# Fitting a helical minibinder to the loops of an aldolase-family protein

This site poses a problem of mixed chemistry. It consists mostly of loops, where nonpolar side chains lie among hydroxyls, charges and exposed backbone, so a binder must cover the greasy patches without stranding polar groups. The target is a class II aldolase/adducin N-terminal domain-containing protein from Herpetosiphonaceae.

Target sequence: MNFDQEQQYRHEMVQIGRWLYERGWTPSYSGNYSVLLDEQRILTTPTGYCKGLLQPADLIIVDRQGVPLDPQTPLPSSELLMHLAVYAERPDVHACVHAHPPCTIACSIAGIELTQPLLEDIILTLGKIPTVPYARTGTAALGEAIKPFIRDHDALVLDHHGSLTVASSLTKAFHRTEQVEQAATIISTALSMGRLQPLAAEHVADLLAVRRARGGNPKAEPLLPEA

Starting binder: DEDEEAIKEIFRMLMSWLERLAQLKKELEEDDDDDDEDSEAKLFDIQAWIEHMAERLLKEAEENFDEEMLEELKEAIKKM

Backbone model:
Amino acid sequence: MNFDQEQQYRHEMVQIGRWLYERGWTPSYSGNYSVLLDEQRILTTPTGYCKGLLQPADLIIVDRQGVPLDPQTPLPSSELLMHLAVYAERPDVHACVHAHPPCTIACSIAGIELTQPLLEDIILTLGKIPTVPYARTGTAALGEAIKPFIRDHDALVLDHHGSLTVASSLTKAFHRTEQVEQAATIISTALSMGRLQPLAAEHVADLLAVRRARGGNPKAEPLLPEA
Amino acid sequence: DEDEEAIKEIFRMLMSWLERLAQLKKELEEDDDDDDEDSEAKLFDIQAWIEHMAERLLKEAEENFDEEMLEELKEAIKKM
């Protein structure tokens, strides 16, 4: 990784922070995200910083254990431990975004799952968005709680807490955060109007066949609705 | 043996980071002008990192049956 490539990652991190903050998904000092620079180095957000105000120099390079390469840098977020668990479980993942999107969190508090086959776009891409049982932030328990889910899913609701999305690039992981919050907004709005009605099983099956043809992981699929 | 020496080097690097975290905690706790929301967030994260690193170092020392590593860790924890 040369200096120019590292600077490109730093500028992308700054831009993602601005988008997350402007959407209201990282209020105050909340949220954290990271990207692999290479097999040994991770670029991540500092604790105690507003993500909408980050500068390229504020971002921290850590090793695979979460230890800063330069001890004079700001302290990384302790939720980086969750990102480290992702990178250990998924070699294909190069970026993690953790945010506090309000409709997503509200759904988890209300017991509303985002797993039903309701949205064509979600069915075709993510498949489903499972909810991880509650685990306290800043503990090893959070990393353990996500492991069974992150093996097969790219977007998770963290019960009573937030979202975690992962991808091969930072911008793609951010767009998956957009999909999660959009799904939560649409589903909660539809539920306030009446009952949720999944697509008919034949239409869901057709969409899942398209997803599989595009290389989608079958283990991430929603259940077919039954009559 | 090369594997044993690599393990000891990793342990010492992690111990150094743990000691730095303990020092940062003390520095933030001694700051008199901190109704600062930055400081509270940093203290929470420092404590989380300390707990994680201490648990990891204890496990590493126990799995390698190294009493010297265990004593070094116990002494570092006492300073916290």

All structures here are computed, and the outcomes come from predictions about the interface, not from binding measurements. Each mutant is built from and compared with the working design, the best binder so far, and its edits are kept only where stated.

## The edge of the target's Asp63 loop

The first mutant has glutamate in place of Arg56, a helix 2 residue that hydrogen-bonds to target Gln65. The edit is predicted to be tolerated. Glu56 finds no lasting partner, so that bond seems dispensable.

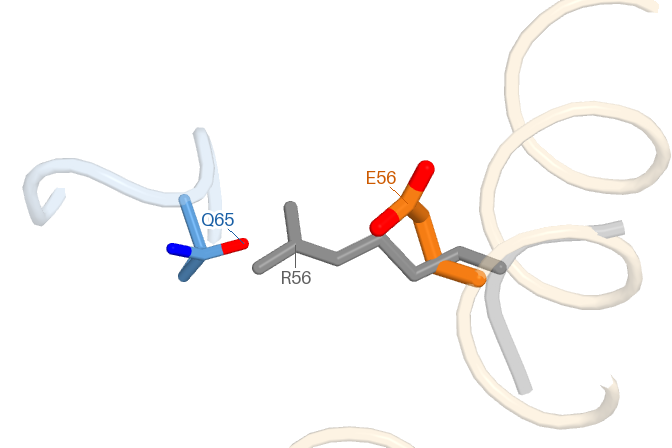
Glutamate in place of Arg56 near target Gln65, with the old side chain gray, the new one orange and target residues blue. Throughout, dashed lines are the polar contacts of just the one model drawn; the text counts only contacts that most of the models share.

On helix 1, lysine goes in place of Met13, which has no stable target contact. This mutant outperforms in silico and becomes the working design. Lys13 forms a salt bridge with target Asp63, and the paired charges probably explain the gain.

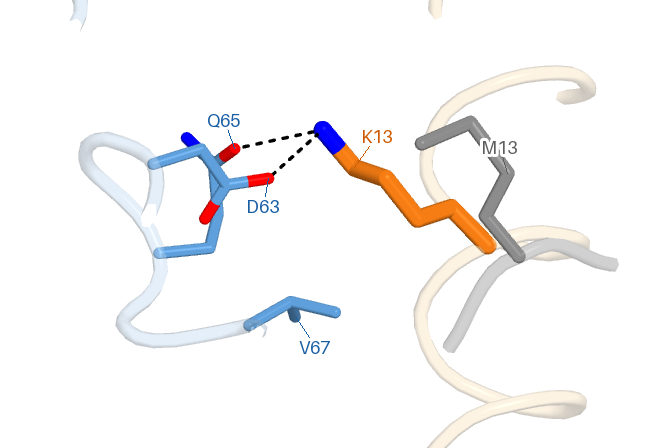
Lysine in place of Met13, with target Asp63, Gln65 and Val67.

## Helix 2 across the center of the site

Isoleucine in place of Asp35, a loop residue without target contacts, comes with glutamate in place of Asp45, which hydrogen-bonds to target Thr47 and Ser78. The pair is computed to be unfavorable. Ile35 gains no partner, while Glu45 keeps Ser78 but loses the Thr47 bond. Binder Phe44 and Ile46 also lose contacts, suggesting that the longer acid displaces the helix.

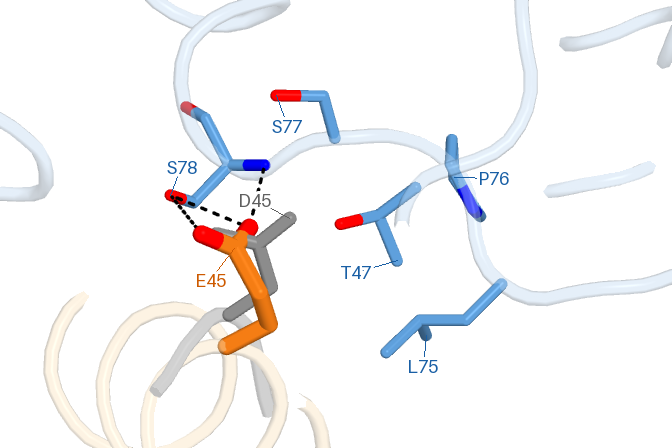
Glutamate in place of Asp45, with target Thr47, Ser77 and Ser78.

Next come tyrosine in place of Ile46, which rests on target Leu75, and lysine in place of Glu51, which grazes target Arg136. The mutant underperforms badly in silico. No reliable complex emerges, so a misplaced hydroxyl or repulsion from Arg136 can only be guessed at.

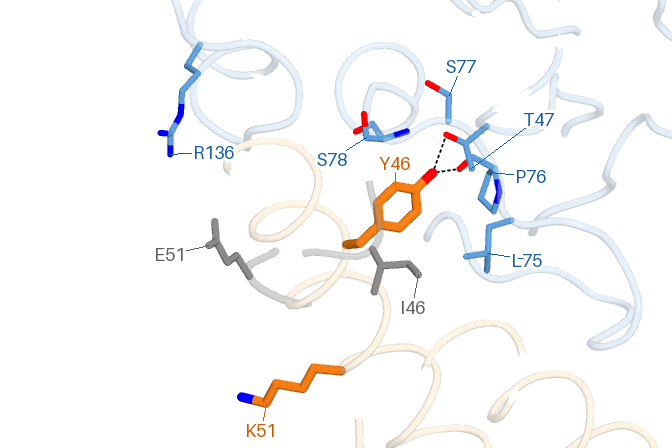
Tyrosine in place of Ile46 and lysine in place of Glu51, with target Leu75 and Arg136.

Binder Trp49 lies against target Gly66, Pro76, Ser77, Ser78, Leu80 and Leu81, and hydrogen-bonds to the Pro76 backbone. Glutamine in place of Trp49, with alanine in place of the binder's noncontacting Met80, is predicted to be severely damaging. Gln49 preserves the backbone bond but packs only against Ser78. Lost nonpolar contact is the likely cost.

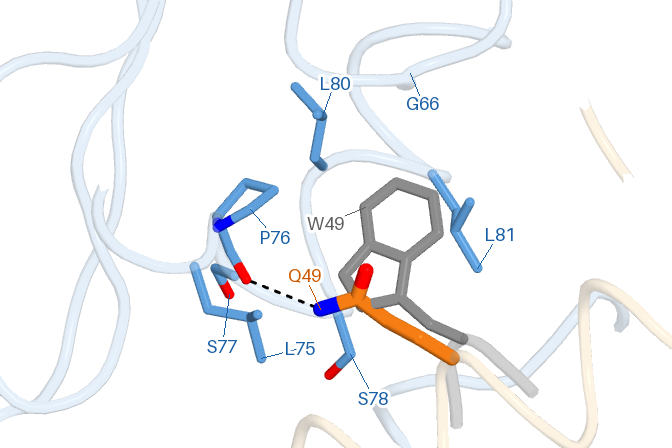
Glutamine in place of Trp49, with target Pro76, Ser78 and Leu81.

Another mutant tries phenylalanine in place of that same Trp49 and histidine in place of Arg56, now only brushing target Gln65. It is computed to be highly unfavorable. With no trustworthy placement of the binder, contacts offer no explanation, though the earlier tolerance at position 56 points toward phenylalanine.

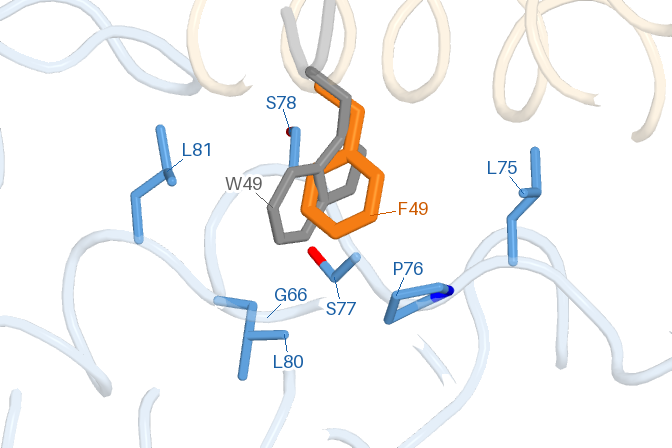
Phenylalanine in place of Trp49, with target Pro76, Ser78 and Leu81.

## Around target Gln65

Aspartate in place of Ile10, which has no regular partner, accompanies tyrosine in place of Met53, which skims target Gln65. Together they are predicted to be advantageous, and both are kept. Asp10 hydrogen-bonds to Gln65, while Tyr53 bonds to the target backbone at Gln65 and Gly66 and leans on Val67. Both helices now hold this loop, and either edit could be responsible.

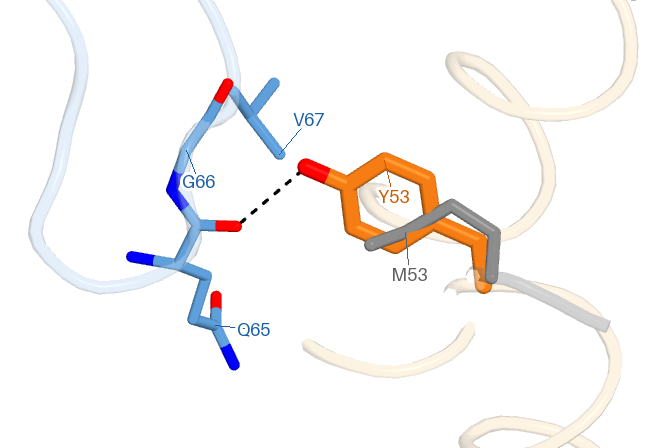
Tyrosine in place of Met53, with target Gln65, Gly66 and Val67.

Those same hydrogen-bonding residues change again, with alanine in place of Asp10 and isoleucine in place of Tyr53. The mutant underperforms in silico. Neither replacement keeps a target contact, supporting a role for polar groups here without separating the positions.

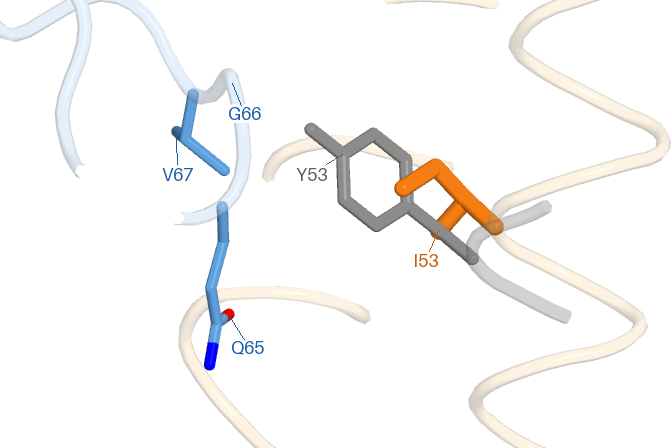
Isoleucine in place of Tyr53, with target Gln65, Gly66 and Val67.

Tyrosine in place of Asp10, the partner of target Gln65, is combined with leucine in place of Phe44, which covers target Thr137 and Gly138. The result is computed to be strongly unfavorable. Tyr10 merely packs against Gln65, binder Tyr53 loses its bond there, and Leu44 loses touch with the target. Weakening two separate patches may explain the large drop.

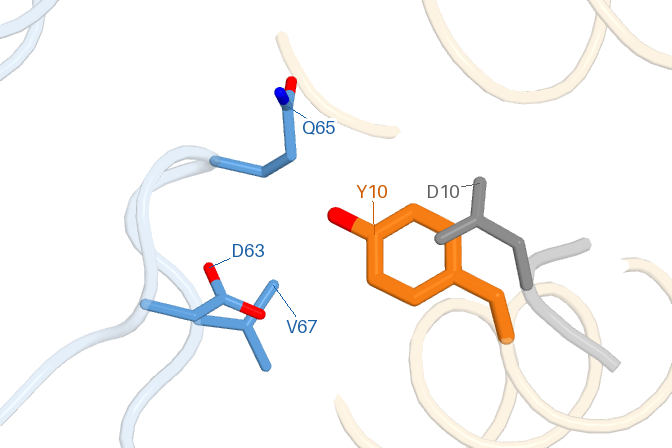
Tyrosine in place of Asp10, with target Asp63, Gln65 and Val67.

## Helix 2 from target Tyr29 to Leu81

Arginine goes in place of Asp38, which hydrogen-bonds to target Tyr29, and leucine in place of the broadly packed Trp49. This combination outperforms in silico and is carried forward. Arg38 lies along target Tyr29 and Gly48 and bonds to the Gly48 backbone, while binder Lys42 gains target Thr47. Leu49 retains target Ser78 and Leu81. A compact nonpolar group apparently suffices there, although arginine may be offsetting a loss.

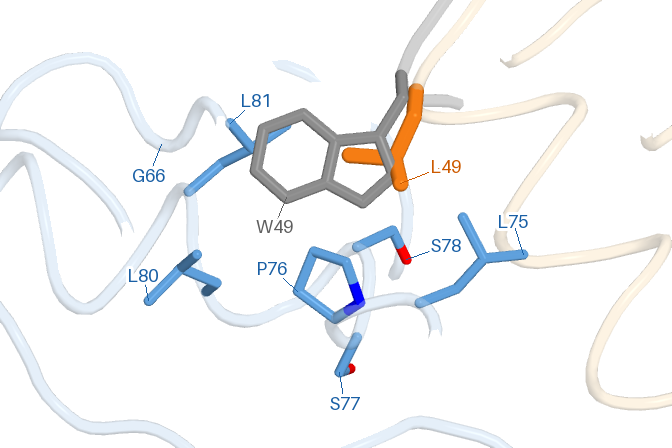
Leucine in place of Trp49, with target Pro76, Ser78 and Leu81.

Binder Lys42 now lies on target Thr47 and Gly48, and Phe44 on target Thr137. Serine in place of Lys42 with isoleucine in place of Phe44 is predicted to be damaging. Ser42 hardly reaches its partners and Ile44 makes no lasting contact, so both are probably too short.

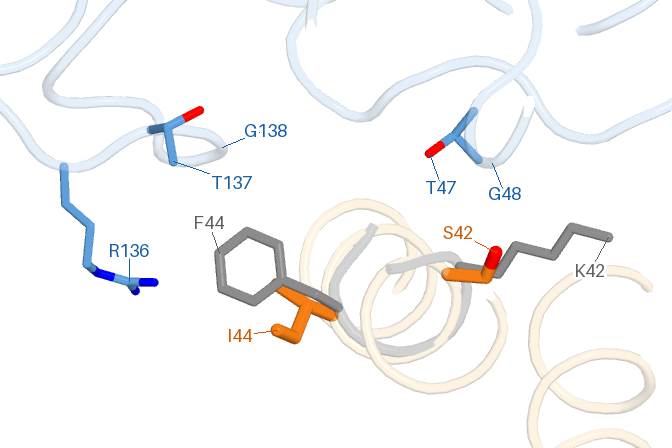
Serine in place of Lys42 and isoleucine in place of Phe44, with target Thr47, Gly48 and Thr137.

Tyrosine in place of Ala41, which just brushes target Thr47, is paired with phenylalanine in place of Ile46, beside target Leu75. The edits are predicted to be tolerated but are not kept. Tyr41 meets target Tyr29 and Phe46 retains Leu75. A ring can apparently fit at 46, so bulk alone is unlikely to explain the earlier tyrosine result.

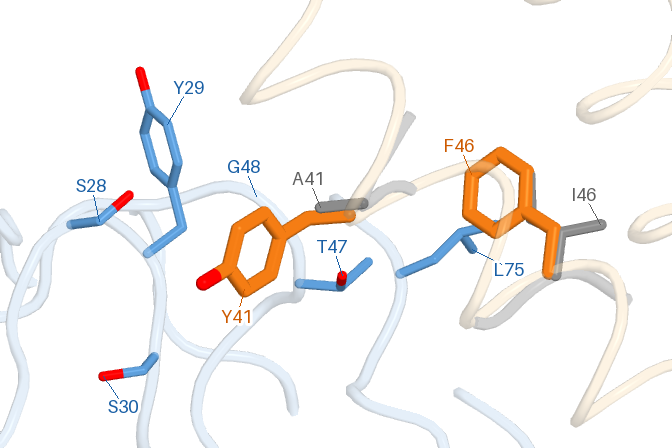
Tyrosine in place of Ala41 and phenylalanine in place of Ile46, with target Tyr29 and Leu75.

## Either side of target Leu75

On helix 1, proline goes in place of Arg20, which hydrogen-bonds to the backbone of target Pro71, and isoleucine in place of Leu21, which grazes target Leu75. In silico, the mutant underperforms by a wide margin. Ile21 packs against Leu75, but Pro20 has no partner, and binder Trp17 and Leu49 lose contacts. Proline lacks a backbone NH and plausibly distorts the helix.

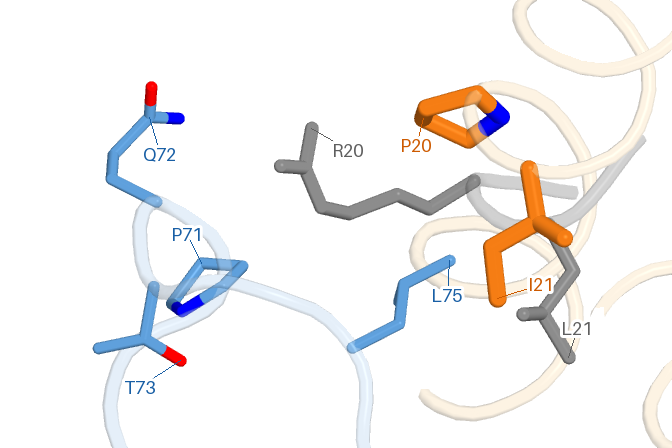
Proline in place of Arg20 and isoleucine in place of Leu21, with target Pro71 and Leu75.

Helix 2 receives leucine in place of Asp45, the hydrogen-bond partner of target Thr47 and Ser78, and phenylalanine in place of Leu49, which touches target Ser78 and Leu81. These edits are predicted to be very damaging. Both newcomers reach target Leu75, but the hydrogen bonds vanish and binder Arg38 and Lys42 lose packing. Extra nonpolar surface seems a poor substitute for satisfying the target's hydroxyls.

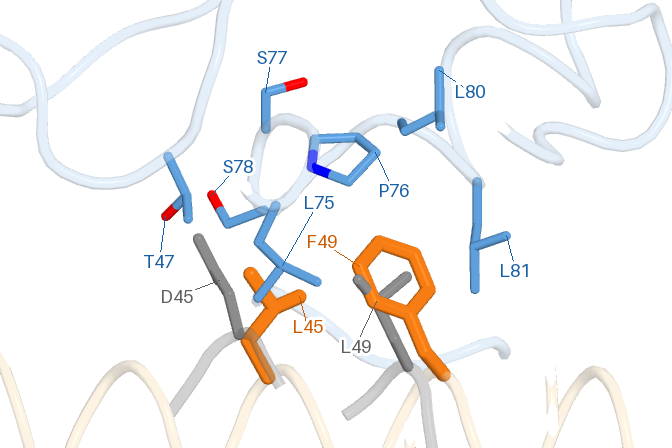
Leucine in place of Asp45 and phenylalanine in place of Leu49, with target Thr47, Leu75, Ser78 and Leu81.

## The flanks at target Asp63 and Gly48

Alanine in place of Lys13, which pairs with target Asp63, comes with histidine in place of Arg38, which lies on target Tyr29 and Gly48. The mutant is computed to be unfavorable. His38 keeps Tyr29 and the Gly48 backbone bond but packs less extensively, while Ala13 loses the salt bridge. Given lysine's earlier benefit, that bridge probably matters.

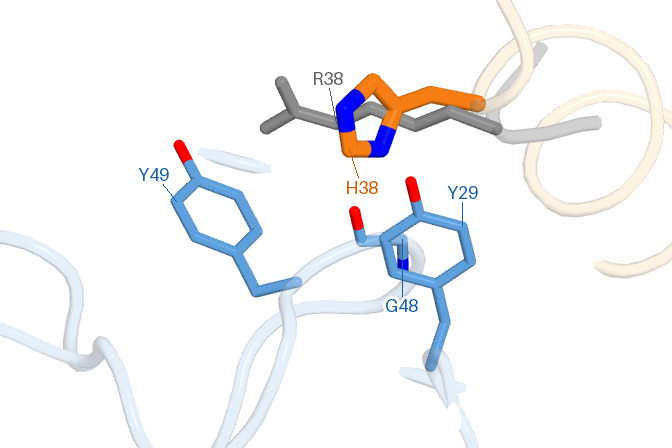
Histidine in place of Arg38, with target Tyr29, Gly48 and Tyr49.

Two residues flanking target Gly48 trade identities, with lysine in place of Arg38 and arginine in place of Lys42. The exchange is predicted to be neutral and is not adopted. Their packing persists without the backbone bond, suggesting that reach matters more than that bond.

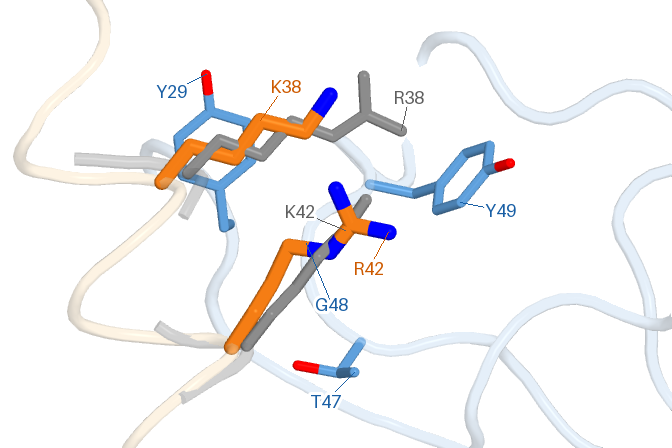
Lysine in place of Arg38 and arginine in place of Lys42, with target Tyr29, Thr47 and Gly48.

## The surroundings of target Thr47 and Leu75

Methionine in place of Asp45, bonded to target Thr47 and Ser78, joins asparagine in place of Ile46, resting on target Leu75. This mutant is computed to be deeply unfavorable. No dependable complex is available to inspect, but each edit reverses the polarity that its target neighbors seem to prefer.

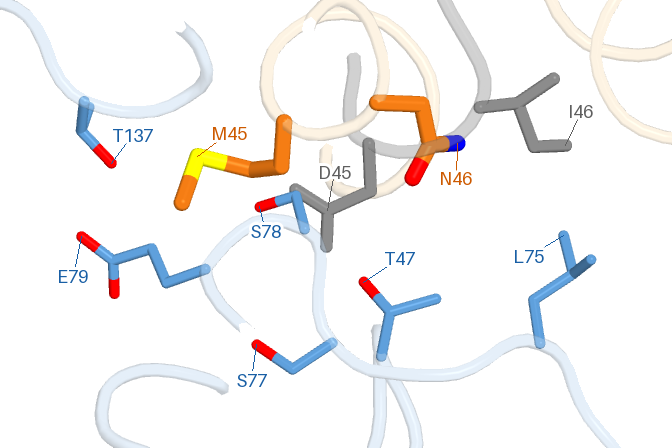
Methionine in place of Asp45 and asparagine in place of Ile46, with target Thr47, Leu75 and Ser78.

Tyrosine goes in place of Trp17, which spans target Val67, Pro68, Leu75 and Pro76, and threonine in place of Ala41, barely reaching target Thr47. The pair is predicted to be advantageous and is kept. Tyr17 gives up only Pro76, and Thr41 makes glancing contacts. Binder Arg20 gains a bond to the target Thr73 backbone, Leu21 settles on target Leu75, and Glu37 bonds to target Ser28. The smaller ring may let helix 1 seat better, though neither edit is tested alone.

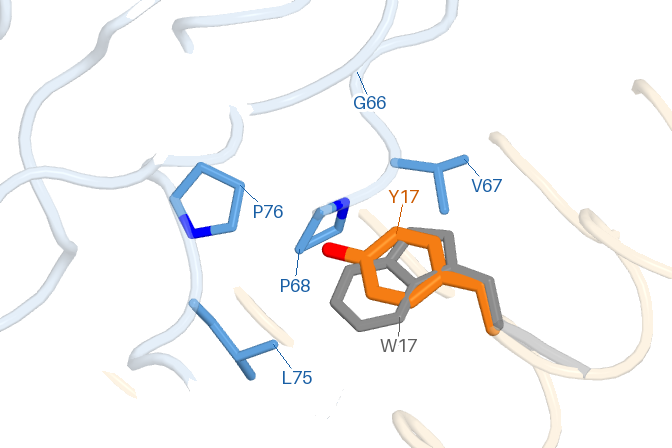
Tyrosine in place of Trp17, with target Val67, Pro68, Leu75 and Pro76.

## What this target wants

That last mutant is the best overall. It far outperforms the start in silico, with a confidently predicted interface, and carries Asp10, Lys13, Tyr17, Arg38, Thr41, Leu49 and Tyr53.

Final binder: DEDEEAIKEDFRKLMSYLERLAQLKKELEEDDDDDDERSETKLFDIQALIEHYAERLLKEAEENFDEEMLEELKEAIKKM

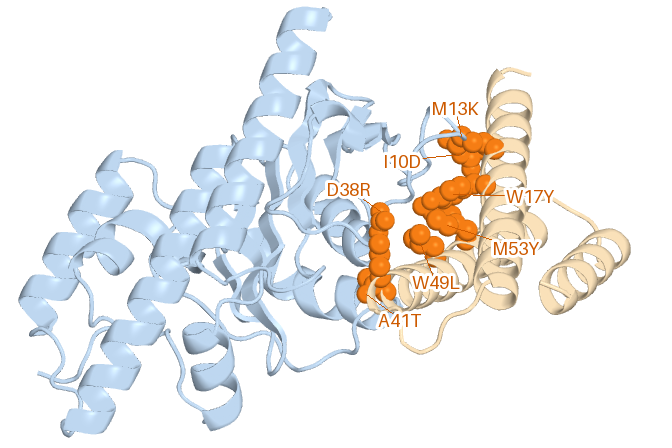
The final complex, with the target pale blue, the binder pale orange and side chains that differ from the start as orange spheres.

At the center, the predictions favor a short acid at binder position 45 for target Thr47 and Ser78, surrounded by nonpolar packing: phenylalanine at 44 for target Thr137, isoleucine or phenylalanine at 46 for Leu75, and leucine at 49 for Leu81.

Along the target's Asp63 loop, they favor lysine at binder position 13, hydrogen-bonding side chains at 10 and 53, an aromatic ring at 17 and arginine at 20. Near target Tyr29 and Gly48, long basic side chains suit binder positions 38 and 42.

The predictions discourage replacing Asp45, shortening Phe44, placing polar groups at 46, using glutamine or phenylalanine at 49, and putting proline in helix 1. These warnings all rest on paired edits, so each is less certain than the isolated gain from Lys13.